User: The target is a Knr4/Smi1-like domain-containing protein from Lachnospiraceae.

Target sequence: MKEDIESKLSRFNKSTSEVLFHSEKYGDFDKYINEAISGEGFIGEDNYLLLWEKDEIEELNDAYETQEFLSDIILIGSDGGDMAYGINKNGDYIEVPFIGMDDSEVAVVAANFEELIMFVAKKD

Starting nanobody, numbered sequentially along the chain: EVQLVESGGGLVQAGGSLRLSCVASGITLGSNGNAWYRQPPGNERDWVATIIFSIPRYADSVKGRFTVSRDNAKNTLYLQMNSLEPEDTATYYCWDGPNKIWGQGTLVTVSS

Predicted structure:
């Protein structure tokens, strides 16, 4: 399990964009986003993970209207299905549905990237 | 019950265009995550494009030539493929993220 996951991690690296992330709207997240991992692939047999490039993050959060529905969260990716992944102001990874997005639906799922990968690998 | 059915594949000359369709039944695509993958002969399945909500993303090899879109009224995912190259030859698969299902695939052959 862990070794198979590690072989798939080569698809996830720091963003290829050389432009530093900075946003007036999401500036509190600059640190987390500039150090964030991006990529796409399947973890385990059939659990998809998509983590956006840092130069896409502000645009995608605007398109999903994150600030309309969530407090102190920036979205960073998706399971390719119903669920979005994000980062809260503590730097923890969260999961929240795209449809019915609301603070009450947010779950903290990982404290770091390795824990996020383990969480995704075990999803039903 | 729930299935994805791709169509629109075929033989086309390099430089040509094709539009692939993926009709969903048993589910409503809506704003869910949907993707196209392709499997070239003798190779692994490679990511082509993903659309979540209305926001598309593309593999570098197809960016600018391919367009993914979704028509909710027809419950259909599309892949418009322009400026086709022999390297685009593959079986193209539709994927629905929420249900974790694949279509059966449609073969695209691009001849030189």
């Amino acid at each position: 399990m862990k070794e198979d996951i590690e072989s798939k991690l080569s698809r996830f690296n720091k963003s290829t964009s050389e432009v530093l992330f900075h946003s007036e709207k999401y500036g509190d997240f600059d640190k987390y986003i500039n150090e964030a991992i991006s990529g796409e692939g399947f973890i385990g047999e059939d659990n998809y993970l998509l983590l956006w490039e840092k130069d896409e993050i502000e645009e995608l959060n605007d398109a999903y209207e994150t600030q309309e529905f969530l407090s102190d969260i920036i979205l960073i990716g998706s399971d390719g299905g119903d669920m979005a992944y994000g980062i809260n102001k503590n730097g923890d990874y969260i999961e929240v549905p795209f449809i019915g997005m609301d603070d009450s639906e947010v779950a903290v799922v990982a404290a770091n990237f390795e824990e996020l990968i383990m969480f995704v690998a075990k999803k039903d | 019950e729930v299935q994805l059915v791709e169509s629109g594949g075929g033989l086309v000359q390099a430089g040509g265009s094709l539009r692939l369709s993926c009709v969903a039944s048993g589910i409503t695509l809506g704003s869910n995550g949907n993707a196209w993958y392709r499997q070239p002969p003798g190779n692994e399945r490679d990511w082509v494009a993903t659309i979540i909500f209305s926001i598309p993303r593309y593999a570098d090899s197809v960016k600018g030539r391919f367009t993914v879109s979704r028509d909710n009224a027809k419950n259909t995912l599309y892949l418009q493929m322009n400026s086709l190259e022999p390297e685009d030859t593959a079986t193209y698969y539709c994927w629905d993220g929420p249900n974790k299902i694949w279509g059966q695939g449609t073969l695209v052959t691009v001849s030189s």

Expert: All structures and effects on binding here are computed predictions, untested by experiment.

User: Will the target be bound less tightly with phenylalanine in place of the binder's Arg57, in CDR2?

Expert: Yes, less tightly, by prediction. Neither version docks in a reliable position, so contacts cannot explain why. The starting design remains the running best.

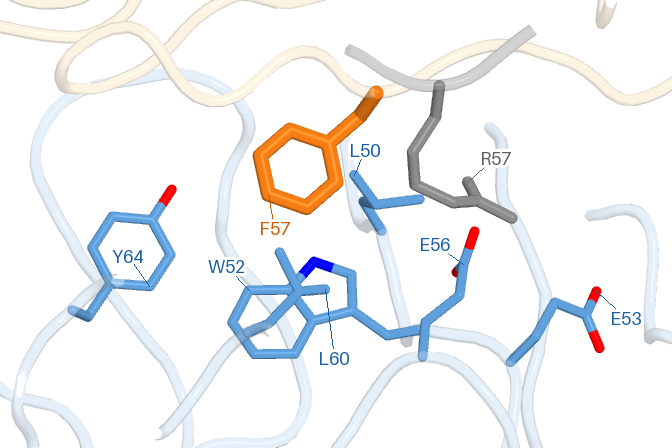
Phenylalanine (orange) replaces binder Arg57 (gray), with target Leu50, Trp52, Glu53 and Glu56 in blue. Dashes in these pictures mark polar contacts in a single prediction; only those that persist from model to model count as bonds in the text.

User: Does phenylalanine in place of Asn32 in CDR1, with glutamate in place of Ile52 in CDR2, raise, lower or preserve binding?

Expert: It raises predicted binding, and both changes are kept. A credible complex now emerges. Phe32 lies against target Gly81, Asp82, Phe98 and Ile99, a partly hydrophobic patch suited to a ring. Glu52 touches target Leu50 and hydrogen-bonds to target Trp52 and Ser78, both able to donate to a carboxylate.

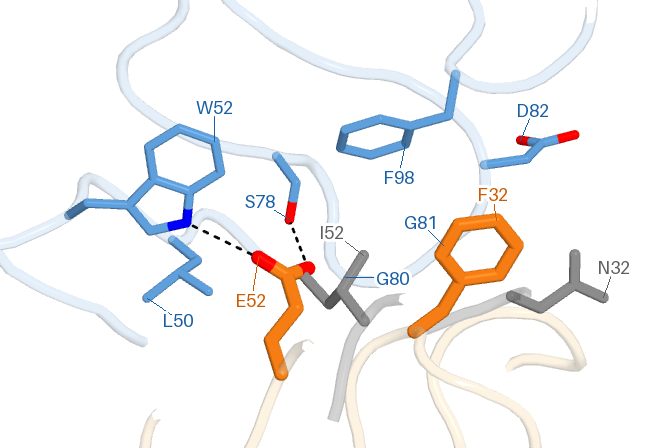
Phenylalanine and glutamate replace binder Asn32 and Ile52, near target Trp52, Ser78, Gly81 and Phe98.

User: In CDR3, is methionine in place of Trp95, with tyrosine in place of Pro98, favourable or unfavourable?

Expert: Strongly unfavourable in the model, so both are dropped. Trp95 rested on target Phe42 and Tyr48, and Pro98 on target Gly81, but the variant has no dependable placement. Losing the aromatic packing may matter, though either change could be responsible.

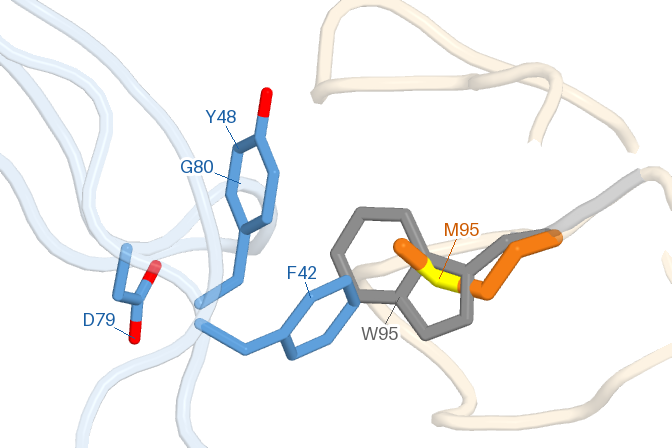
Methionine replaces binder Trp95, overlaid on the earlier pose near target Phe42 and Tyr48.

User: Will binding weaken with tryptophan in place of Phe32 and tyrosine in place of Arg57?

Expert: Yes, it is predicted to weaken, and neither is kept. Phe32 covered its patch, while Arg57 touched target Leu50 and formed a salt bridge with target Glu53. The variant cannot be placed with confidence, leaving the cause open.

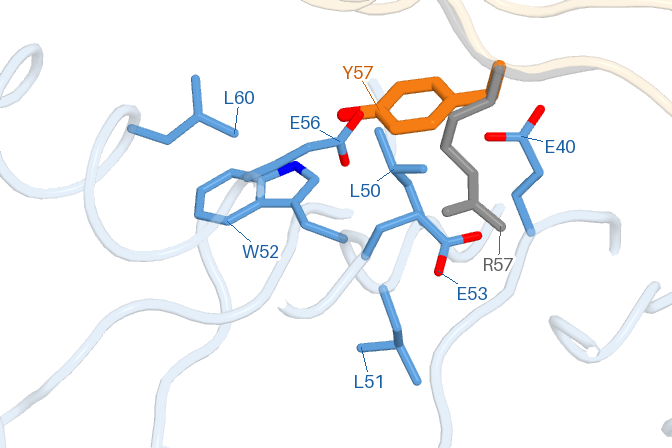
Tyrosine replaces binder Arg57, overlaid on the earlier pose near target Leu50, Trp52 and Glu53.

User: Does asparagine in place of Phe32, on its own, raise, lower or preserve binding?

Expert: It lowers predicted binding, so Phe32 stays. Asparagine only grazes target Asp82, giving up the rest of the patch, which supports a role for the ring. This variant still docks, and differs from the start only by Glu52, suggesting that the glutamate helps position the binder.

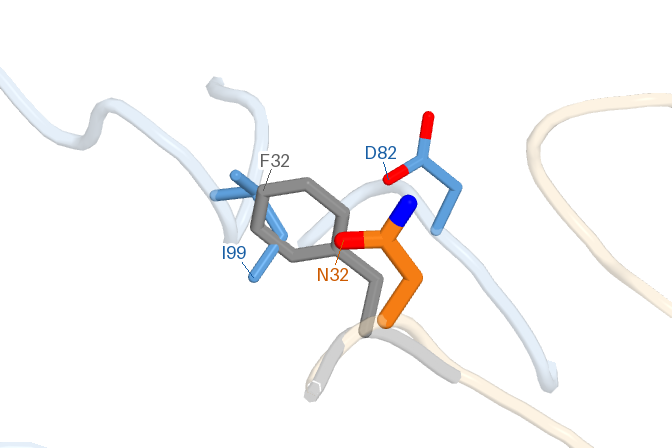
Asparagine replaces binder Phe32 near target Asp82 and Ile99, with the old binder overlaid on the new pose.

User: Is aspartate in place of Phe53, in CDR2, favourable or unfavourable?

Expert: Strongly favourable by prediction, and it joins the running best. Phe53 leaned on target Tyr64 and Phe98, whereas Asp53 merely brushes target Leu60, Ala63 and Tyr64. These lighter contacts do not explain the gain.

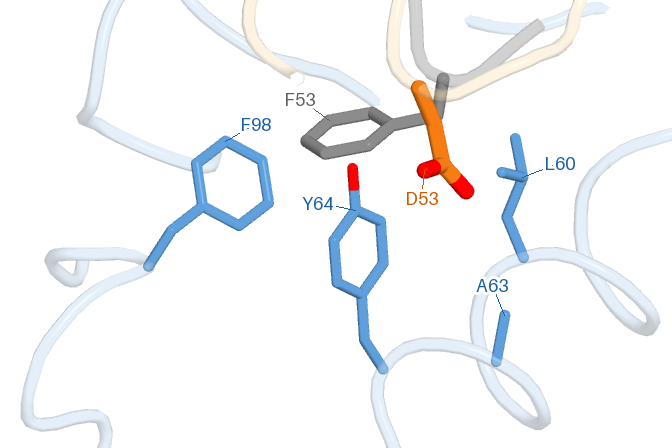
Aspartate replaces binder Phe53 near target Leu60, Ala63, Tyr64 and Phe98.

User: Will the target be held less tightly with leucine in place of the binder's Pro98?

Expert: No, more tightly in the model, and leucine is carried forward. Contact shifts from target Gly81 to target Asp82. The benefit could come from that packing or from freeing CDR3 of proline's backbone constraint.

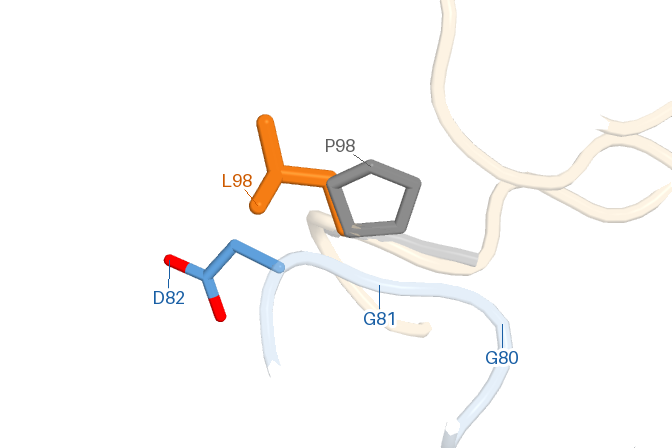
Leucine replaces binder Pro98 beside target Gly80, Gly81 and Asp82.

User: What happens to binding with asparagine in place of Phe32 and leucine in place of Gly33, both in CDR1?

Expert: It is predicted to fall sharply, and both are discarded. Asn32 makes no lasting contact with the target. Leu33 presses on target Tyr48 and Gly80 but lacks glycine's backbone hydrogen bond to that Gly80, which now bonds to binder Leu98. Losing the ring already hurt alone, so the share due to Leu33 is uncertain.

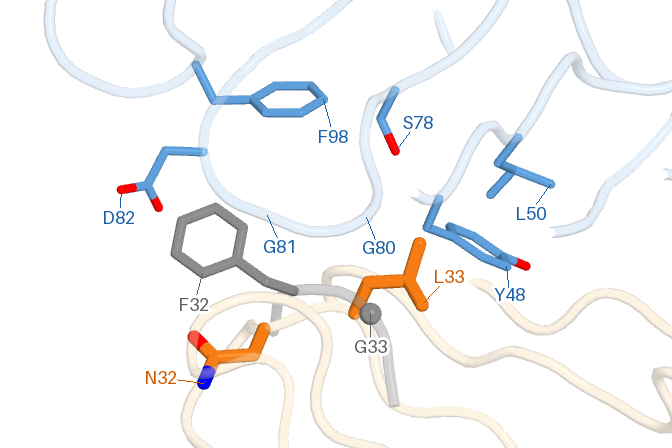
Asparagine and leucine replace binder Phe32 and Gly33, near target Tyr48, Gly80 and Asp82.

User: Is methionine in place of the binder's Leu98 favourable or unfavourable?

Expert: Neither; it looks neutral in the model, so leucine stays. Methionine keeps the contact with target Asp82 and adds target Gly81, while binder Lys100 hydrogen-bonds to the backbone of target Asp124. The extra contacts bring no evident benefit.

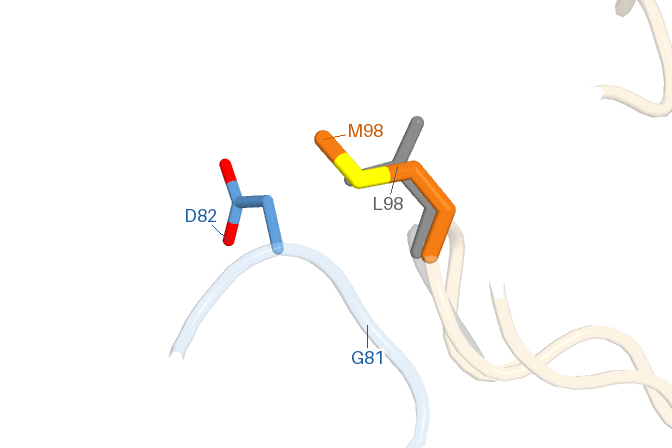
Methionine replaces binder Leu98 beside target Gly81 and Asp82.

User: Will binding be weaker with leucine in place of Phe32?

Expert: Yes, much weaker by prediction, so Phe32 remains. Leucine reaches only Asp82 of the target patch. Binder Gly33, Thr50 and Glu52 lose contacts with target Gly80, Tyr48 and Leu50 respectively, although binder Tyr37 picks up target Tyr48 and binder Ile55 meets target Tyr64. The ring may help seat the wider interface.

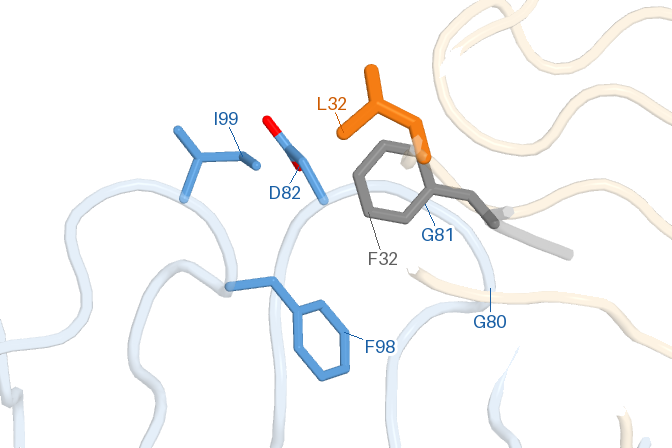
Leucine replaces binder Phe32 near target Gly81, Asp82, Phe98 and Ile99.

User: Does glutamine in place of the binder's Glu52, with phenylalanine in place of its Leu98, raise, lower or preserve binding?

Expert: It lowers modelled binding, and neither is adopted. Glutamine keeps the hydrogen bond to target Ser78 but trades the one to target Trp52 for target Tyr64. The new phenylalanine spreads from target Asp82 onto Gly81 and Ile99, and binder Arg57 leaves target Leu50. Glutamate may be the better acceptor here, but this step does not isolate it.

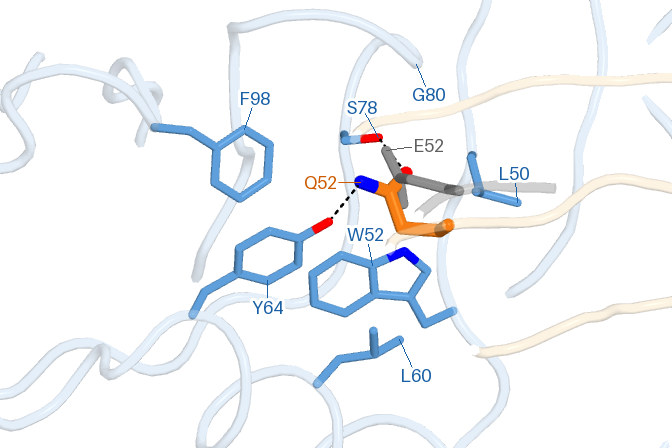
Glutamine replaces binder Glu52 near target Leu50, Trp52, Tyr64 and Ser78.

User: Is isoleucine in place of Arg57 favourable or unfavourable?

Expert: Very unfavourable, as computed, so it is dropped. In the running best, Arg57 touches target Leu50 and forms a salt bridge with target Glu56. Isoleucine meets target Trp52 and Glu56 but loses both of those interactions, and binder Thr50 loses its hydrogen bond to target Tyr48. A short, branched side chain may span this surface poorly.

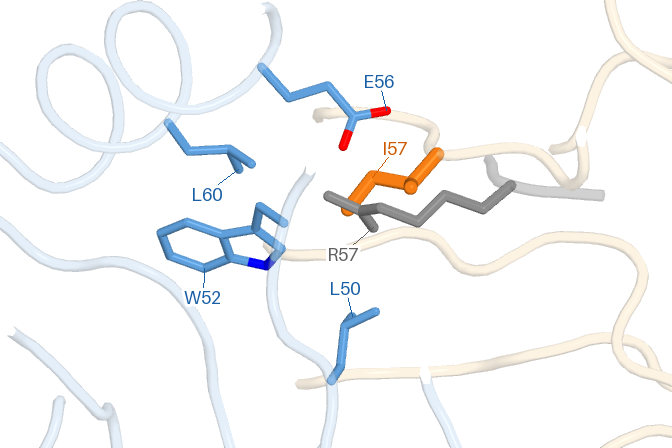
Isoleucine replaces binder Arg57 near target Leu50, Trp52 and Glu56.

User: Will the target be bound less tightly with alanine in place of Gly33 and phenylalanine in place of Arg57?

Expert: No, tighter binding is predicted, and both enter the running best. Ala33 keeps the backbone bond to target Gly80 and adds packing there. Phe57 gives up the salt bridge but lies across target Leu50, Trp52, Glu53 and Glu56, while binder Ile55 gains target Glu59. Phe57 was unhelpful in the first step, so it may need an established interface, or alanine may supply the gain.

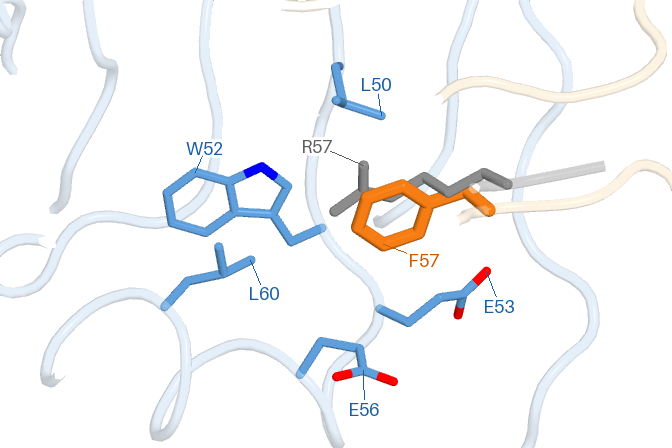
Phenylalanine replaces binder Arg57 near target Leu50, Trp52, Glu53 and Glu56.

User: Does isoleucine in place of Phe32 raise, lower or preserve binding?

Expert: It greatly lowers predicted binding and is not kept. Isoleucine holds on to target Gly81 but misses target Asp82, Phe98 and Ile99. As with leucine, hydrophobicity seems insufficient without the ring's reach and flat face.

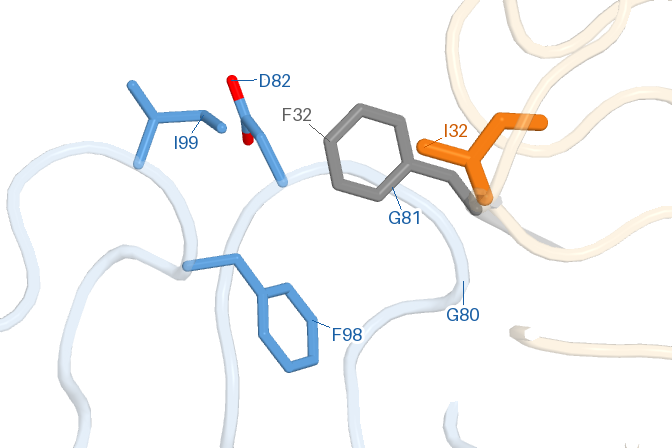
Isoleucine replaces binder Phe32 near target Gly81, Asp82, Phe98 and Ile99.

User: In CDR2, is tryptophan in place of Thr50, with methionine in place of Asp53, favourable or unfavourable?

Expert: Strongly unfavourable in the model, so both are set aside. Tryptophan exchanges threonine's hydrogen bond to target Tyr48 for packing against target Leu50, Trp52 and Glu56. Methionine meets target Ala63 and Tyr64, where aspartate touched target Leu60. Binder Ala33 also loses its bond to target Gly80, suggesting that the added bulk shifts the binder.

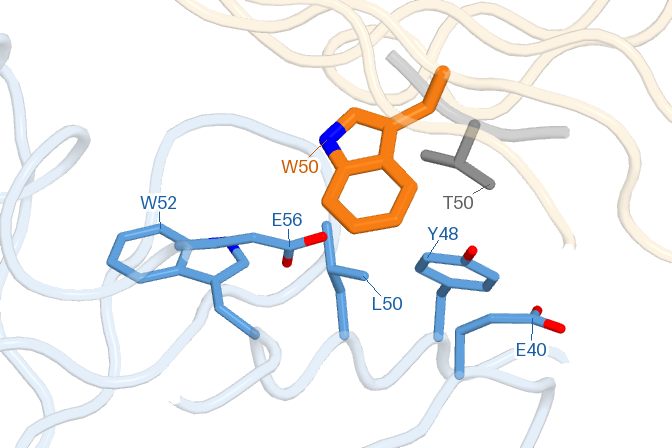
Tryptophan replaces binder Thr50 near target Tyr48, Leu50, Trp52 and Glu56.

User: Will binding weaken with arginine in place of Phe57 and proline in place of Leu98?

Expert: Yes, a large loss is predicted, and the running best stands. Arginine forms salt bridges with target Glu53 and Glu56 but leaves target Trp52. Proline touches target Gly81, where leucine also reached target Asp82. Proline was already the poorer residue, so arginine's part is unclear, but its salt bridges do not rescue the pair.

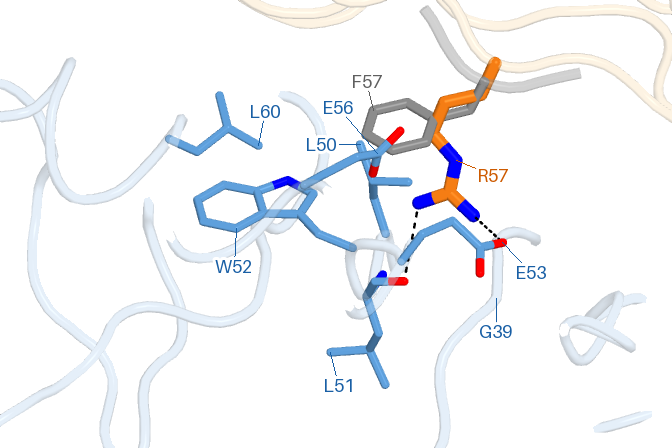
Arginine replaces binder Phe57 near target Leu50, Trp52, Glu53 and Glu56.

User: How does binding respond to lysine in place of Phe32, with serine in place of Gly97 in CDR3?

Expert: It drops steeply in the prediction, and neither is retained. Lysine forms a salt bridge with target Asp82 but abandons target Phe98 and Ile99. Gly97 only skimmed the target, whereas serine sits against target Gly80 and bonds to the backbone of target Asp79. Losing the ring is a likely cause, though serine is untested alone.

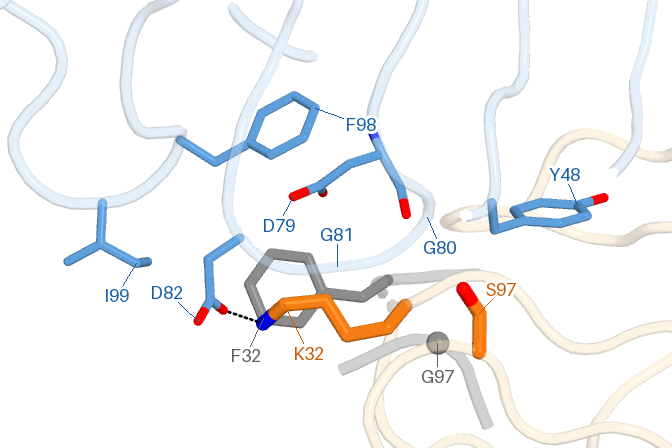
Lysine and serine replace binder Phe32 and Gly97, near target Asp79, Gly80, Asp82 and Phe98.

User: Is tyrosine in place of Ala33 favourable or unfavourable?

Expert: Highly unfavourable by prediction, so alanine stays. Ala33 sits backbone to backbone with target Gly80, and with tyrosine no convincing complex forms. There is probably too little room for a ring.

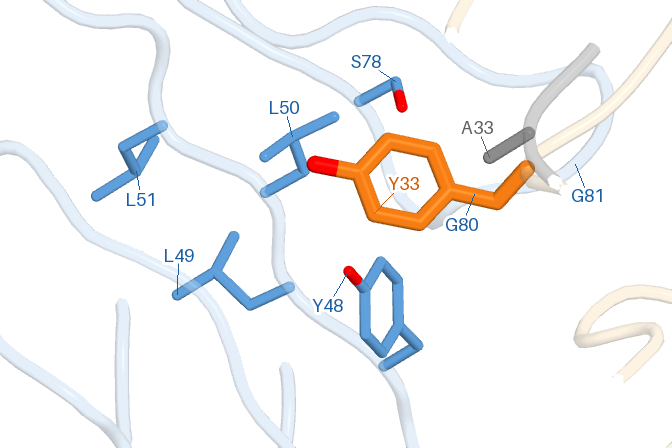
Tyrosine replaces binder Ala33, overlaid on the earlier pose near target Tyr48, Leu50 and Gly80.

User: Does alanine in place of the binder's Leu98 raise, lower or preserve binding?

Expert: It roughly preserves predicted binding, and the running best keeps leucine. Alanine only grazes target Gly80 and Gly81, whereas leucine rests on target Gly81 and Asp82. Since methionine was also neutral, the earlier gain probably owes more to removing proline than to leucine's packing.

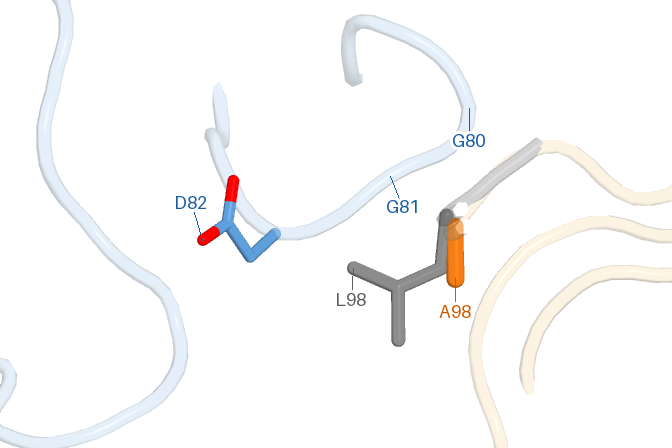
Alanine replaces binder Leu98 beside target Gly80, Gly81 and Asp82.

User: Which design is best overall?

Expert: The one carrying Phe32, Ala33, Glu52, Asp53, Phe57 and Leu98, which is predicted to bind far better than the start.

Its sequence: EVQLVESGGGLVQAGGSLRLSCVASGITLGSFANAWYRQPPGNERDWVATIEDSIPFYADSVKGRFTVSRDNAKNTLYLQMNSLEPEDTATYYCWDGLNKIWGQGTLVTVSS

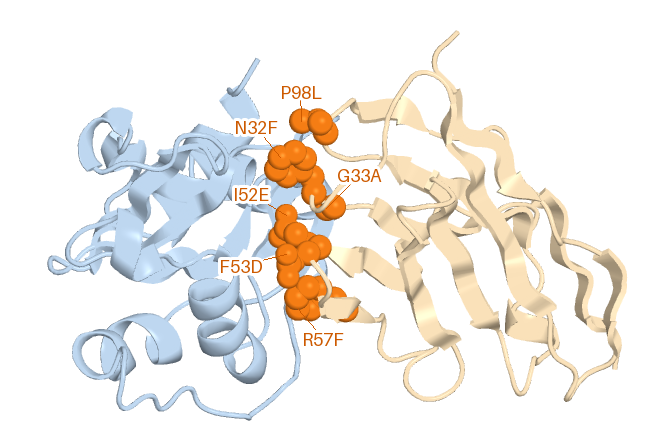
The whole complex shows the target in pale blue and the binder in pale orange, with side chains that differ from the start as orange spheres.

User: What does this target want from a binder?

Expert: The predictions favour phenylalanine at binder position 32, covering target Gly81, Asp82, Phe98 and Ile99, beside a small residue at 33 whose backbone can bond to target Gly80. In CDR2, they favour Thr50 bonding to target Tyr48, Glu52 bonding to target Trp52 and Ser78, and aspartate over phenylalanine at 53. Alongside Ala33, Phe57 suits the surface around target Leu50 and Trp52.

The modelled interface also sets binder Ile55 against the target helix bearing Glu56, Glu59 and Leu60, and gathers binder Tyr37, Trp95 and Trp102 around target Phe42, though none of these was changed alone. Binder position 98 is tolerant, accepting leucine, methionine or alanine.

The predictions argue against proline at binder position 98, aliphatic or polar replacements at 32, isoleucine at 57, and bulk at 33 or possibly 50.